Antibody variants against a phosphopantetheine-binding protein

The target was a phosphopantetheine-binding protein from Alteromonadaceae. Its site was a mostly helical surface of hydrophobic side chains and threonines interspersed with charged residues.

Target sequence: MNNEQTLKTVITRLILEIAPEADIESLDPNEDFREELDLDSIDFMNLLEAVNLETGVTISESDYDQVNTLQSMIEYIESKK

Starting antibody Fv: VH: QVQLQESGPGLVKPSETLSLTCTVSGFSIGWYVHHWVRQAPGKGLEWLGVITVLEDTNYNTPFTSRLTISVDTSKNQFSLKLSSVTAADTAVYYCARLEAMAIDHWGQGTLVTVSS VL: EIVLTQSPDFQSVTPKEKVTITCRASQSVGTSLHWYQQKPDQSPKLLIKHATTLLSGIPSRFSGSGSGTDFTLTINSLEAEDAATYYCQQLYQLPATFGQGTKLEIK

A model of the two together, with the target as the first chain:
């Protein structure tokens, strides 16, 4: 199983669990998903906590601005492996 | 419908390896995080370990040298091996899935007795 | 590791009475604290997730409160079917841990 494809599927599912109304099908992986999906700061923190539980990777507060797109979050997680 | 079911030998001799399989249905196993939990007769719940969607594992401290959790995505199964068992490892073993940041989907449990 | 201490260990309770079970964490777990019910010879059943969110299908007499280190499970009017062992569990950090359990029996 390709790690990039797995992470895309998992992160997309986590976003929908946190924000069921999100239009994930229309999301450009290189656009800021918090703005595109209207996620507030609580939603984002819940997403990062879910990512930690699901992948084992912790995203440090100093790195939050490096994971603002689906693609950049995938790359970040892969870089920590 | 999400379903998990444990299987394996119910009797294991001391010093041997306890081996269990959890078969899942209603979802693709590779997209979810899975846990193992056990409960000795008359005792509380004890977390054993987890396998992530990237197949990384994390084991509870007392088990780090004896426990292996693995996944076979082609069979929709994940497994537990606990080596060098003693009577203290007699327990009901549960497999479980993480959903919405909580462990919510549990198998029915299988009793494993360690006895000569 | 985060230790969860439940109180009481055991309680014999009259039907229709209010029951309060507490769980104290050795360090803050935010709201990542979950409550399970386990009846004899059954798998644990999740009642409340994230300290306060009642699962679908769980009777409204169950409620949860708290954050940080101090958490409470409340059963507002106990029914005979509520006789069980109750566990709190944190998933704030690994290793995940459970409280020692609280056994409720009906008088």
């Amino acid at each position: 199983m390709n790690n990039e494809q797995t992470l895309k599927t998992v992160i997309t599912r986590l976003i929908l669990e946190i924000a069921p109304e999100a239009d994930i099908e229309s999301l450009d992986p290189n656009e800021d998903f918090r703005e595109e999906l209207d996620l507030d700061s609580i939603d984002f923190m819940n997403l990062l906590e879910a990512v930690n539980l699901e992948t084992g990777v912790t995203i440090s507060e100093s790195d939050y601005d490096q994971v603002n797109t689906l693609q950049s979050m995938i790359e970040y997680i892969e870089s920590k492996k | 419908q999400v379903q998990l079911q444990e299987s394996g030998p119910g009797l294991v001799k001391p010093s041997e390896t306890l081996s269990l399989t959890c078969t899942v249905s209603g979802f693709s196993i590779g997209w979810y995080v899975h846990h193992w939990v056990r409960q000795a007769p008359g005792k509380g719940l004890e977390w054993l370990g987890v396998i992530t969607v990237l197949e990384d594992t994390n084991y509870n401290t007392p088990f780090t040298s004896r426990l292996t959790i693995s996944v076979d995505t082609s069979k929709n199964q994940f497994s537990l091996k606990l080596s060098s068992v003693t009577a203290a490892d007699t327990a009901v073993y549960y497999c479980a899935r993480l959903e919405a940041m909580a462990i919510d989907h549990w198998g029915q449990g299988t009793l494993v007795t360690v006895s000569s | 590791e985060i230790v969860l201490t439940q109180s009481p260990d055991f309680q014999s309770v009259t039907p229709k009475e209010k029951v309060t079970i507490t769980c104290r964490a050795s360090q803050s777990v935010g709201t990542s604290l979950h409550w399970y019910q386990q009846k004899p010879d059954q798998s644990p059943k999740l009642l409340i997730k994230h300290a306060t969110t009642l699962l679908s299908g769980i009777p409204s007499r169950f409620s949860g409160s708290g954050s940080g280190t101090d958490f409470t499970l409340t059963i507002n009017s106990l029914e005979a079917e509520d006789a069980a062992t109750y566990y709190c569990q944190q998933l704030y950090q690994l290793p995940a841990t459970f409280g020692q359990g609280t056994k409720l029996e009906i008088k």

All structures and binding effects were computed, and none was measured. Antibody residues are marked heavy or light and numbered sequentially along each chain; unmarked residues belong to the target.

The first variant combined heavy Tyr32 to Trp, heavy Leu54 to Asp and heavy Met101 to Lys. The tyrosine had rested on Arg13, the leucine on Leu7, Thr55 and Lys81, and the methionine on Glu49, Ala50 and Leu53. Predicted binding trailed far behind that of the starting design. No reliable pose emerged, possibly because charges had replaced side chains that covered hydrophobic surface.

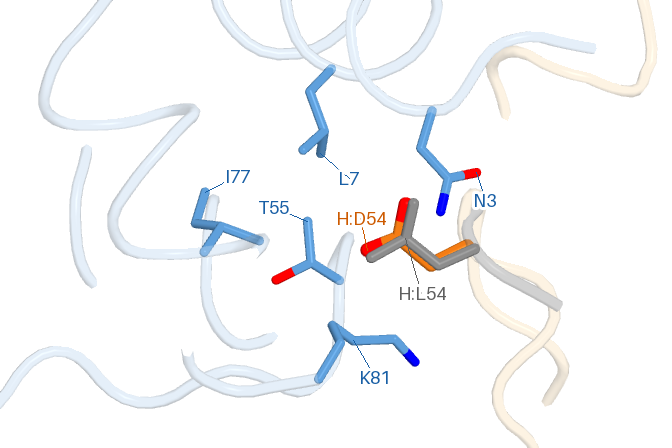
Heavy Leu54 to Asp, overlaid on the earlier pose, with the old side chain gray, the new orange, and target residues including Leu7, Thr55 and Lys81 blue. The close-ups each come from a single predicted structure, whose polar contacts are dashed; the discussion ignores those that don't recur across predictions.

Heavy Tyr32 to Leu came with light Leu91 to Thr and light Tyr92 to Phe. Heavy Tyr32 had contacted Arg13 and light Leu91 had contacted Leu53, while light Tyr92 had no consistent partner. The variant was predicted to perform worse than the starting design. Its placement was uncertain, but threonine may have covered Leu53 less well.

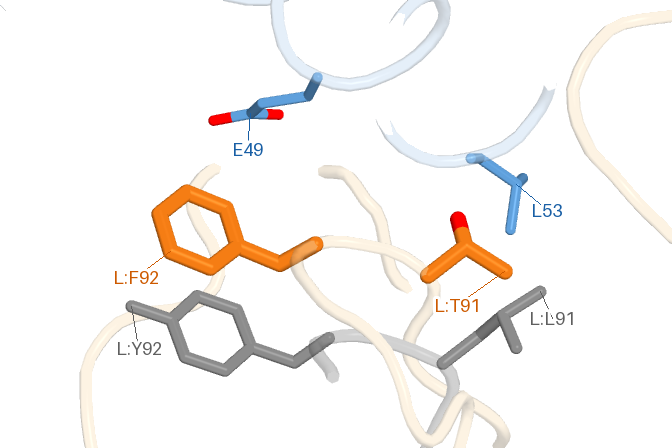
Light Leu91 to Thr and light Tyr92 to Phe, with Glu49 and Leu53.

Heavy Glu99 to Pro replaced an acid lying near the similarly charged Glu17. In the predictions, it underperformed the starting design. Its contacts could not be assigned confidently; proline's constraint on the loop may have outweighed any relief of repulsion.

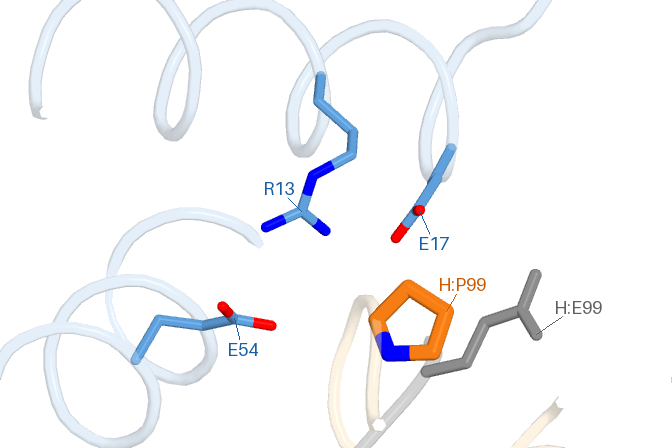
Heavy Glu99 to Pro, with Arg13, Glu17 and Glu54.

Heavy Trp31 to Leu altered a CDR-H1 residue that lay against Thr9 and hydrogen-bonded through its backbone to Arg13. With this mutation, affinity was expected to increase greatly, and it was carried forward. Leucine kept both interactions and added Thr6, suggesting a better fit against the threonines. Elsewhere, heavy Glu99 no longer sat close to Glu17, and heavy Ala100 lost its backbone hydrogen bond to that residue.

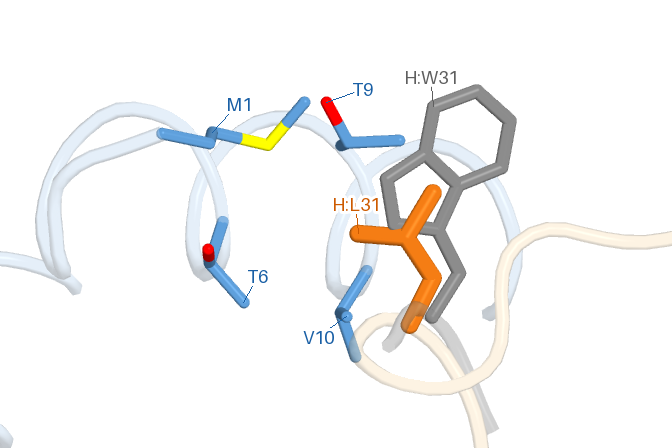
Heavy Trp31 to Leu, with Thr6, Thr9 and Val10.

Heavy Leu54 to Glu changed a CDR-H2 side chain now nestled against Asn3, Leu7 and Thr55. Computed binding fell far short of that of the best design so far. No dependable pose was found, and the likely cost was burying a charge beside Leu7.

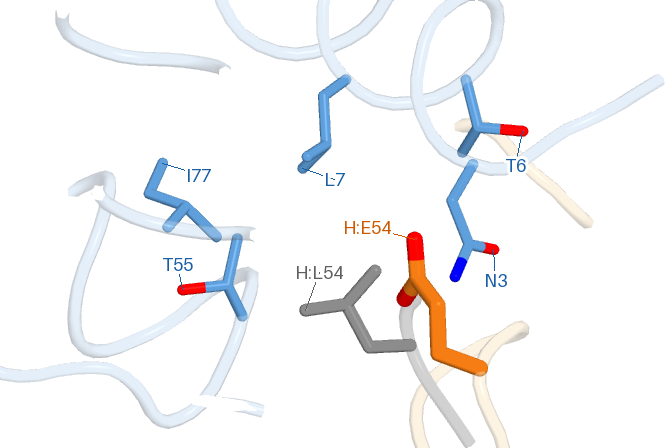
Heavy Leu54 to Glu, overlaid on the earlier pose, with Asn3, Leu7 and Thr55.

Heavy Leu31 to Gly, heavy Asp56 to Ser and heavy Leu98 to Phe were tested together. Heavy Leu31 had covered Thr6 and Thr9, heavy Asp56 had grazed Thr55, and heavy Leu98 had met Leu53. The modelled variant performed worse than the best design so far. Serine still grazed Thr55 and phenylalanine added Glu54, but glycine kept only the backbone bond to Arg13, so lost packing plausibly contributed.

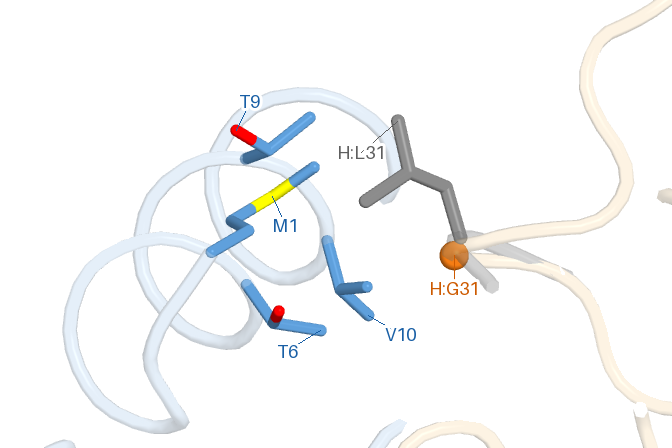
Heavy Leu31 to Gly, with Thr6 and Thr9.

Another variant carried heavy Val53 to Arg, heavy Ala100 to Tyr and light Leu91 to Trp. The valine had contacted Val10 and Thr55 and shared a backbone hydrogen bond with Glu54; the alanine had brushed Glu17, and the leucine had met Leu53. This set ranked far below the best design so far in predicted binding. The pose was unresolved, perhaps because the larger side chains crowded the interface.

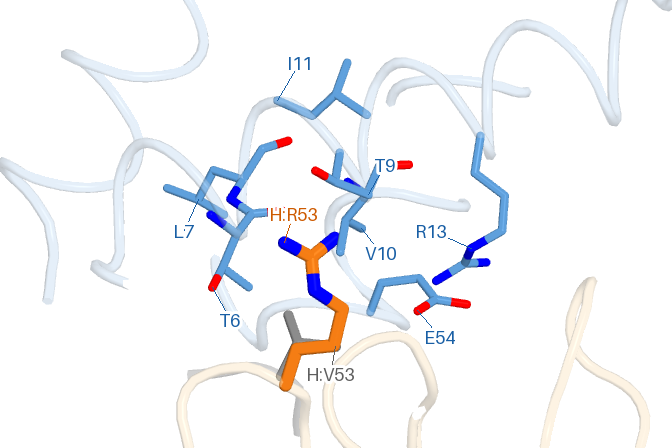
Heavy Val53 to Arg, overlaid on the earlier pose, with Val10 and Glu54.

Heavy Leu31 to Asn exchanged the side chain on Thr6 and Thr9 for a polar one of similar size. Affinity was expected to decrease relative to the best design so far. As with glycine, only the backbone bond to Arg13 remained, suggesting that nonpolar packing mattered here.

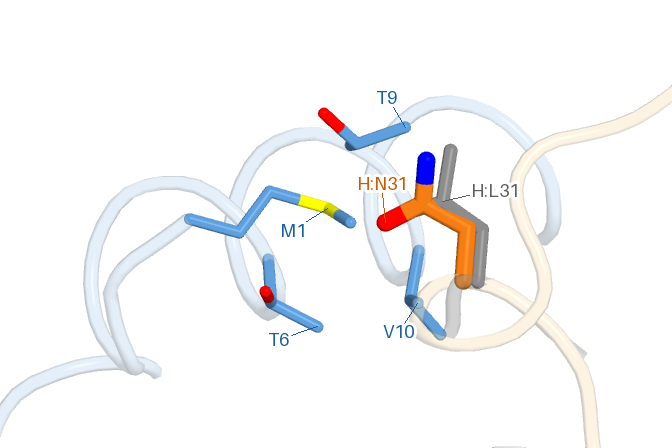
Heavy Leu31 to Asn, with Thr6 and Thr9.

Heavy Val33 to Met, heavy Thr52 to Tyr and heavy Met101 to Ser followed. The valine had touched Glu54, the threonine Glu54 and Thr55, and the methionine Ala50 and Leu53. Predicted binding trailed that of the best design so far. Heavy Met33 added Leu53, and heavy Tyr52 lay against Leu53, Thr55 and Gly56, but heavy Ser101 only skimmed Leu53 and Glu54. Heavy Leu54 also lost Thr55, and heavy Glu99 again approached Glu17. These costs may have outweighed the added packing.

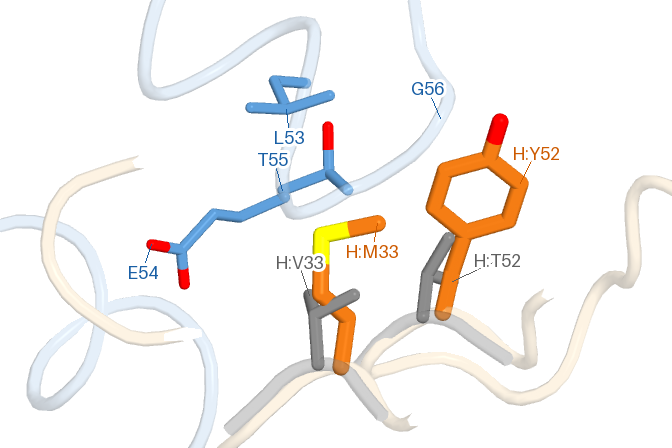
Heavy Thr52 to Tyr and heavy Val33 to Met, with Leu53 through Gly56.

Heavy Asp104 to Ala changed a CDR-H3 residue with no persistent target contact. The variant was predicted to perform better than the best design so far and replaced it. Alanine made no persistent contact either, so the contacts did not explain the gain.

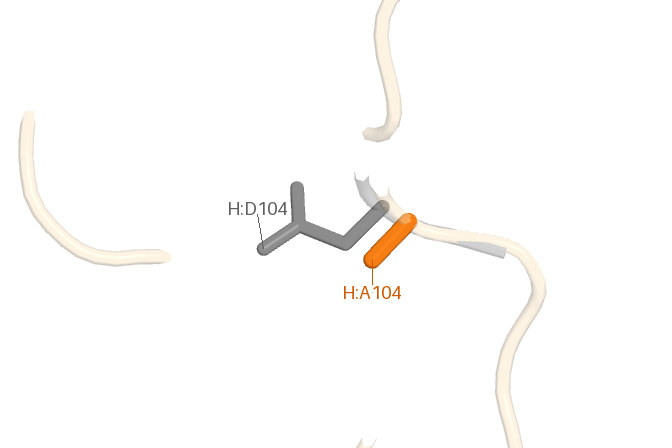
Heavy Asp104 to Ala, with no target residue near enough to show.

Heavy Gly30 to Thr was combined with heavy Val53 to Lys and light Ser32 to Asn. The glycine had grazed Thr6 and the serine Glu49, while the valine had engaged Val10, Thr55 and the Glu54 backbone. As computed, the set greatly underperformed the best design so far. It could not be placed reliably; lysine, like arginine, may have been too long and charged to sit beside Val10.

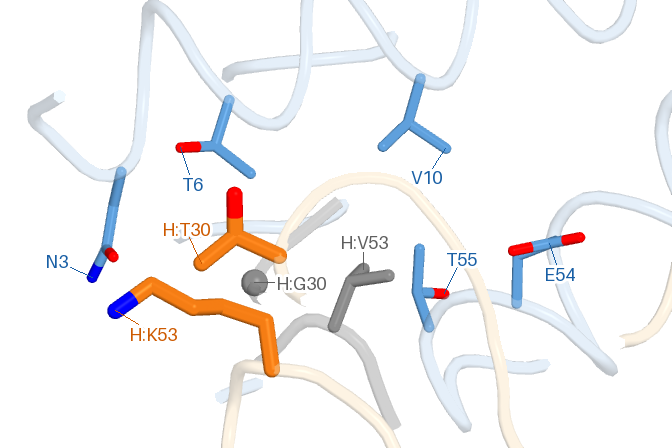
Heavy Val53 to Lys and heavy Gly30 to Thr, with Thr6, Val10 and Thr55.

Heavy Tyr32 to Gln, heavy Thr52 to Asn and heavy Leu54 to Thr came next. The tyrosine had lain on Arg13 and the leucine on Asn3, Leu7, Thr55 and Lys81; the threonine had touched Glu54 and Thr55, hydrogen-bonding to the latter's backbone. Affinity was expected to drop far below that of the best design so far. Heavy Asn52 preserved the Thr55 interactions, but heavy Gln32 scarcely reached Arg13, heavy Thr54 made only a hydrogen bond to Lys81, and heavy Val53 lost Thr55. Reduced packing was the likely cause.

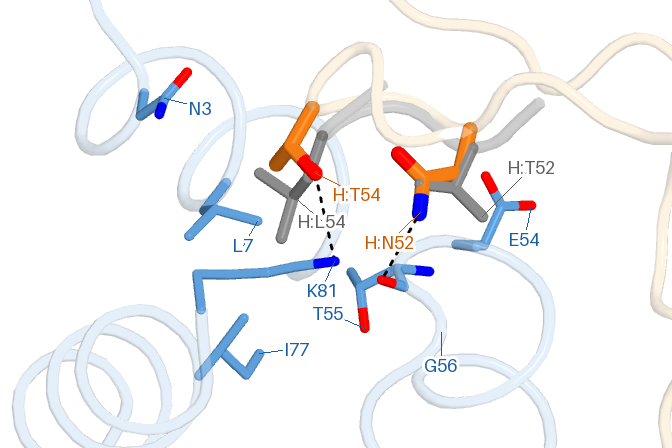
Heavy Leu54 to Thr and heavy Thr52 to Asn, with Leu7, Thr55 and Lys81.

Heavy Thr52 to Asn was then made alone, at the position contacting Glu54 and Thr55. Predicted binding resembled that of the best design so far, which was retained. Asparagine reproduced threonine's packing and hydrogen bond, although heavy Leu98 lost a contact with Glu54. This pointed to the other mutations as the source of the preceding loss.

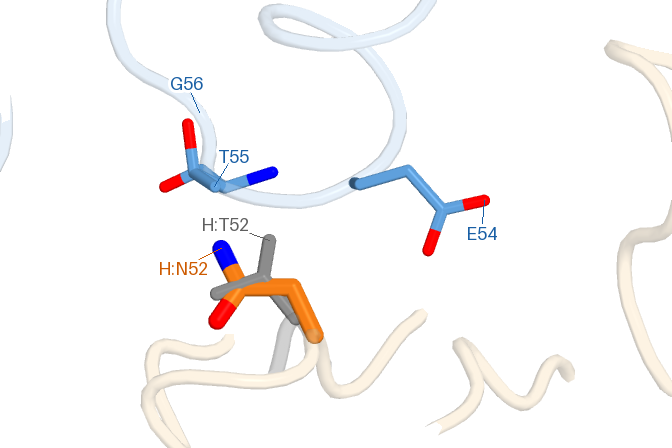
Heavy Thr52 to Asn, with Glu54, Thr55 and Gly56.

Heavy Ser28 to Pro and heavy Ile29 to Val, at positions lacking stable target contacts, accompanied heavy Thr52 to Asn beside Glu54 and Thr55. The modelled variant performed better than the best design so far, and all three mutations were kept. Asparagine again preserved threonine's contacts, while heavy Val53 gained packing against Glu54 and heavy Leu98 lost it. Heavy Pro28 and heavy Val29 had no stable partners, but since asparagine alone was neutral, one or both may have helped by shaping CDR-H1.

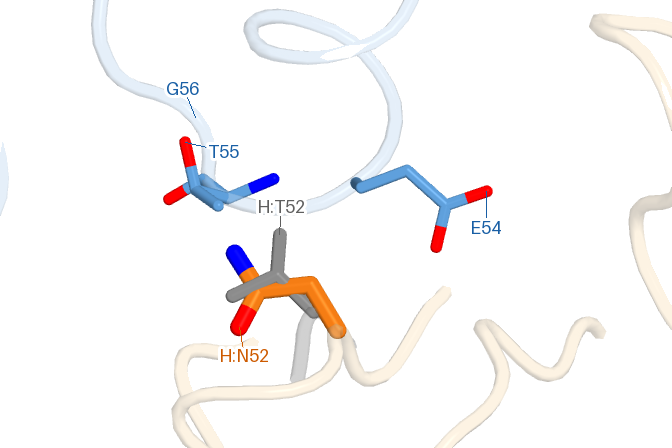
Heavy Thr52 to Asn in the combined variant, with Glu54, Thr55 and Gly56.

Heavy Tyr32 to Asn, heavy Asn52 to Asp and heavy Leu98 to Phe altered the partners of Arg13, of Glu54 and Thr55, and of Leu53, respectively. The set stood far below the best design so far in predicted binding. Heavy Asp52 kept Thr55 packing and formed a salt bridge with Lys81, but lost Glu54 and the hydrogen bond, which its carboxylate could not donate. Heavy Phe98 added Glu54, whereas heavy Asn32 hardly reached Arg13, heavy Val53 lost Glu54 packing, and light Leu91 lost Leu53. The losses probably outweighed the gains.

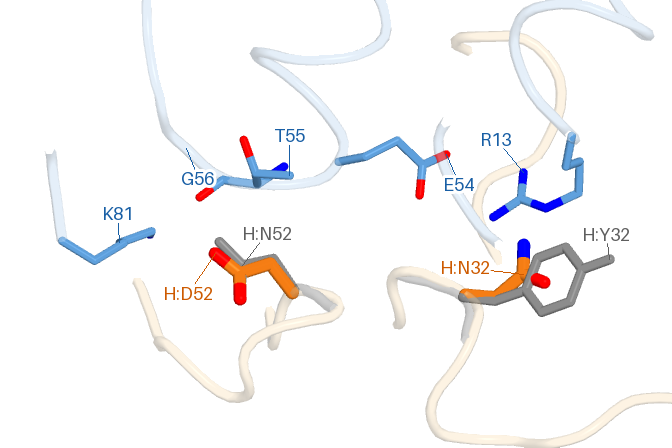
Heavy Asn52 to Asp and heavy Tyr32 to Asn, with Arg13, Thr55 and Lys81.

Heavy Gly30 to Ser was tested with heavy His34 to Val and heavy Ala102 to Ser. The glycine had brushed Thr6, and the others had no regular partner. Affinity was expected to stay about the same, and the mutations were not adopted. Contacts at these positions were unchanged. Heavy Leu98 regained Glu54 packing as heavy Asn52 and heavy Val53 lost it, and heavy Leu54 lost Asn3, apparently with little net effect.

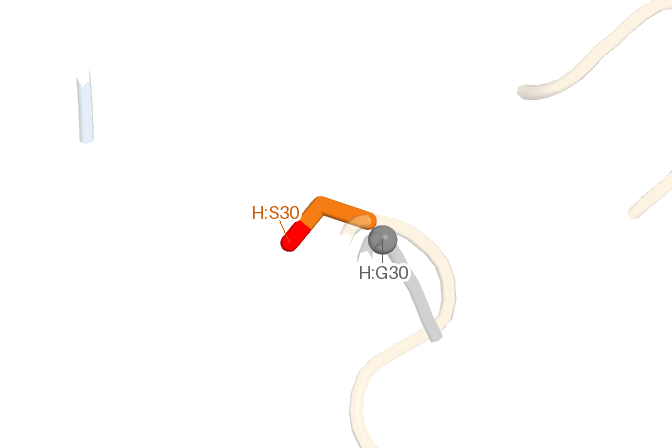
Heavy Gly30 to Ser, with no target residue near enough to show.

The best design overall carried five heavy-chain mutations: Ser28 to Pro, Ile29 to Val, Trp31 to Leu, Thr52 to Asn and Asp104 to Ala. It was predicted to bind far better than the starting design, through a confidently modelled interface.

Final sequence: VH: QVQLQESGPGLVKPSETLSLTCTVSGFPVGLYVHHWVRQAPGKGLEWLGVINVLEDTNYNTPFTSRLTISVDTSKNQFSLKLSSVTAADTAVYYCARLEAMAIAHWGQGTLVTVSS VL: EIVLTQSPDFQSVTPKEKVTITCRASQSVGTSLHWYQQKPDQSPKLLIKHATTLLSGIPSRFSGSGSGTDFTLTINSLEAEDAATYYCQQLYQLPATFGQGTKLEIK

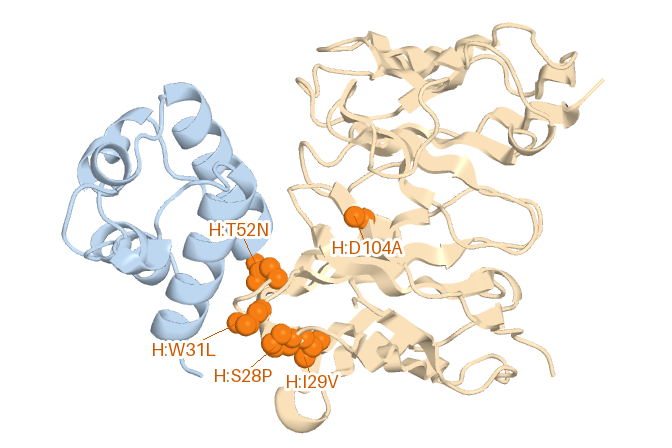
The final complex, with the target pale blue, the antibody pale orange and the mutated side chains as orange spheres.

The predictions favored medium-sized hydrophobic side chains across this site: heavy Leu31 on Thr6, heavy Val53 on Val10, heavy Leu54 on Leu7 and Thr55, and heavy Leu98, heavy Met101 and light Leu91 around Leu53. Heavy Tyr32 covered Arg13, and heavy Val33 met Glu54. Polar support came from the backbones of heavy Leu31 and heavy Val53, a salt bridge from heavy Asp56 to Lys81, and a small neutral hydrogen-bond donor, Thr or Asn, at heavy 52. Outside the contacts, they favored heavy Ala104 and, as a pair, heavy Pro28 and heavy Val29. They disfavored an acid at heavy 54, Trp or Asn at heavy 31, and Pro at heavy 99. Less certainly, because the mutations came in groups, they also argued against long basic side chains at heavy 53 and against replacing heavy Tyr32 or the residues surrounding Leu53.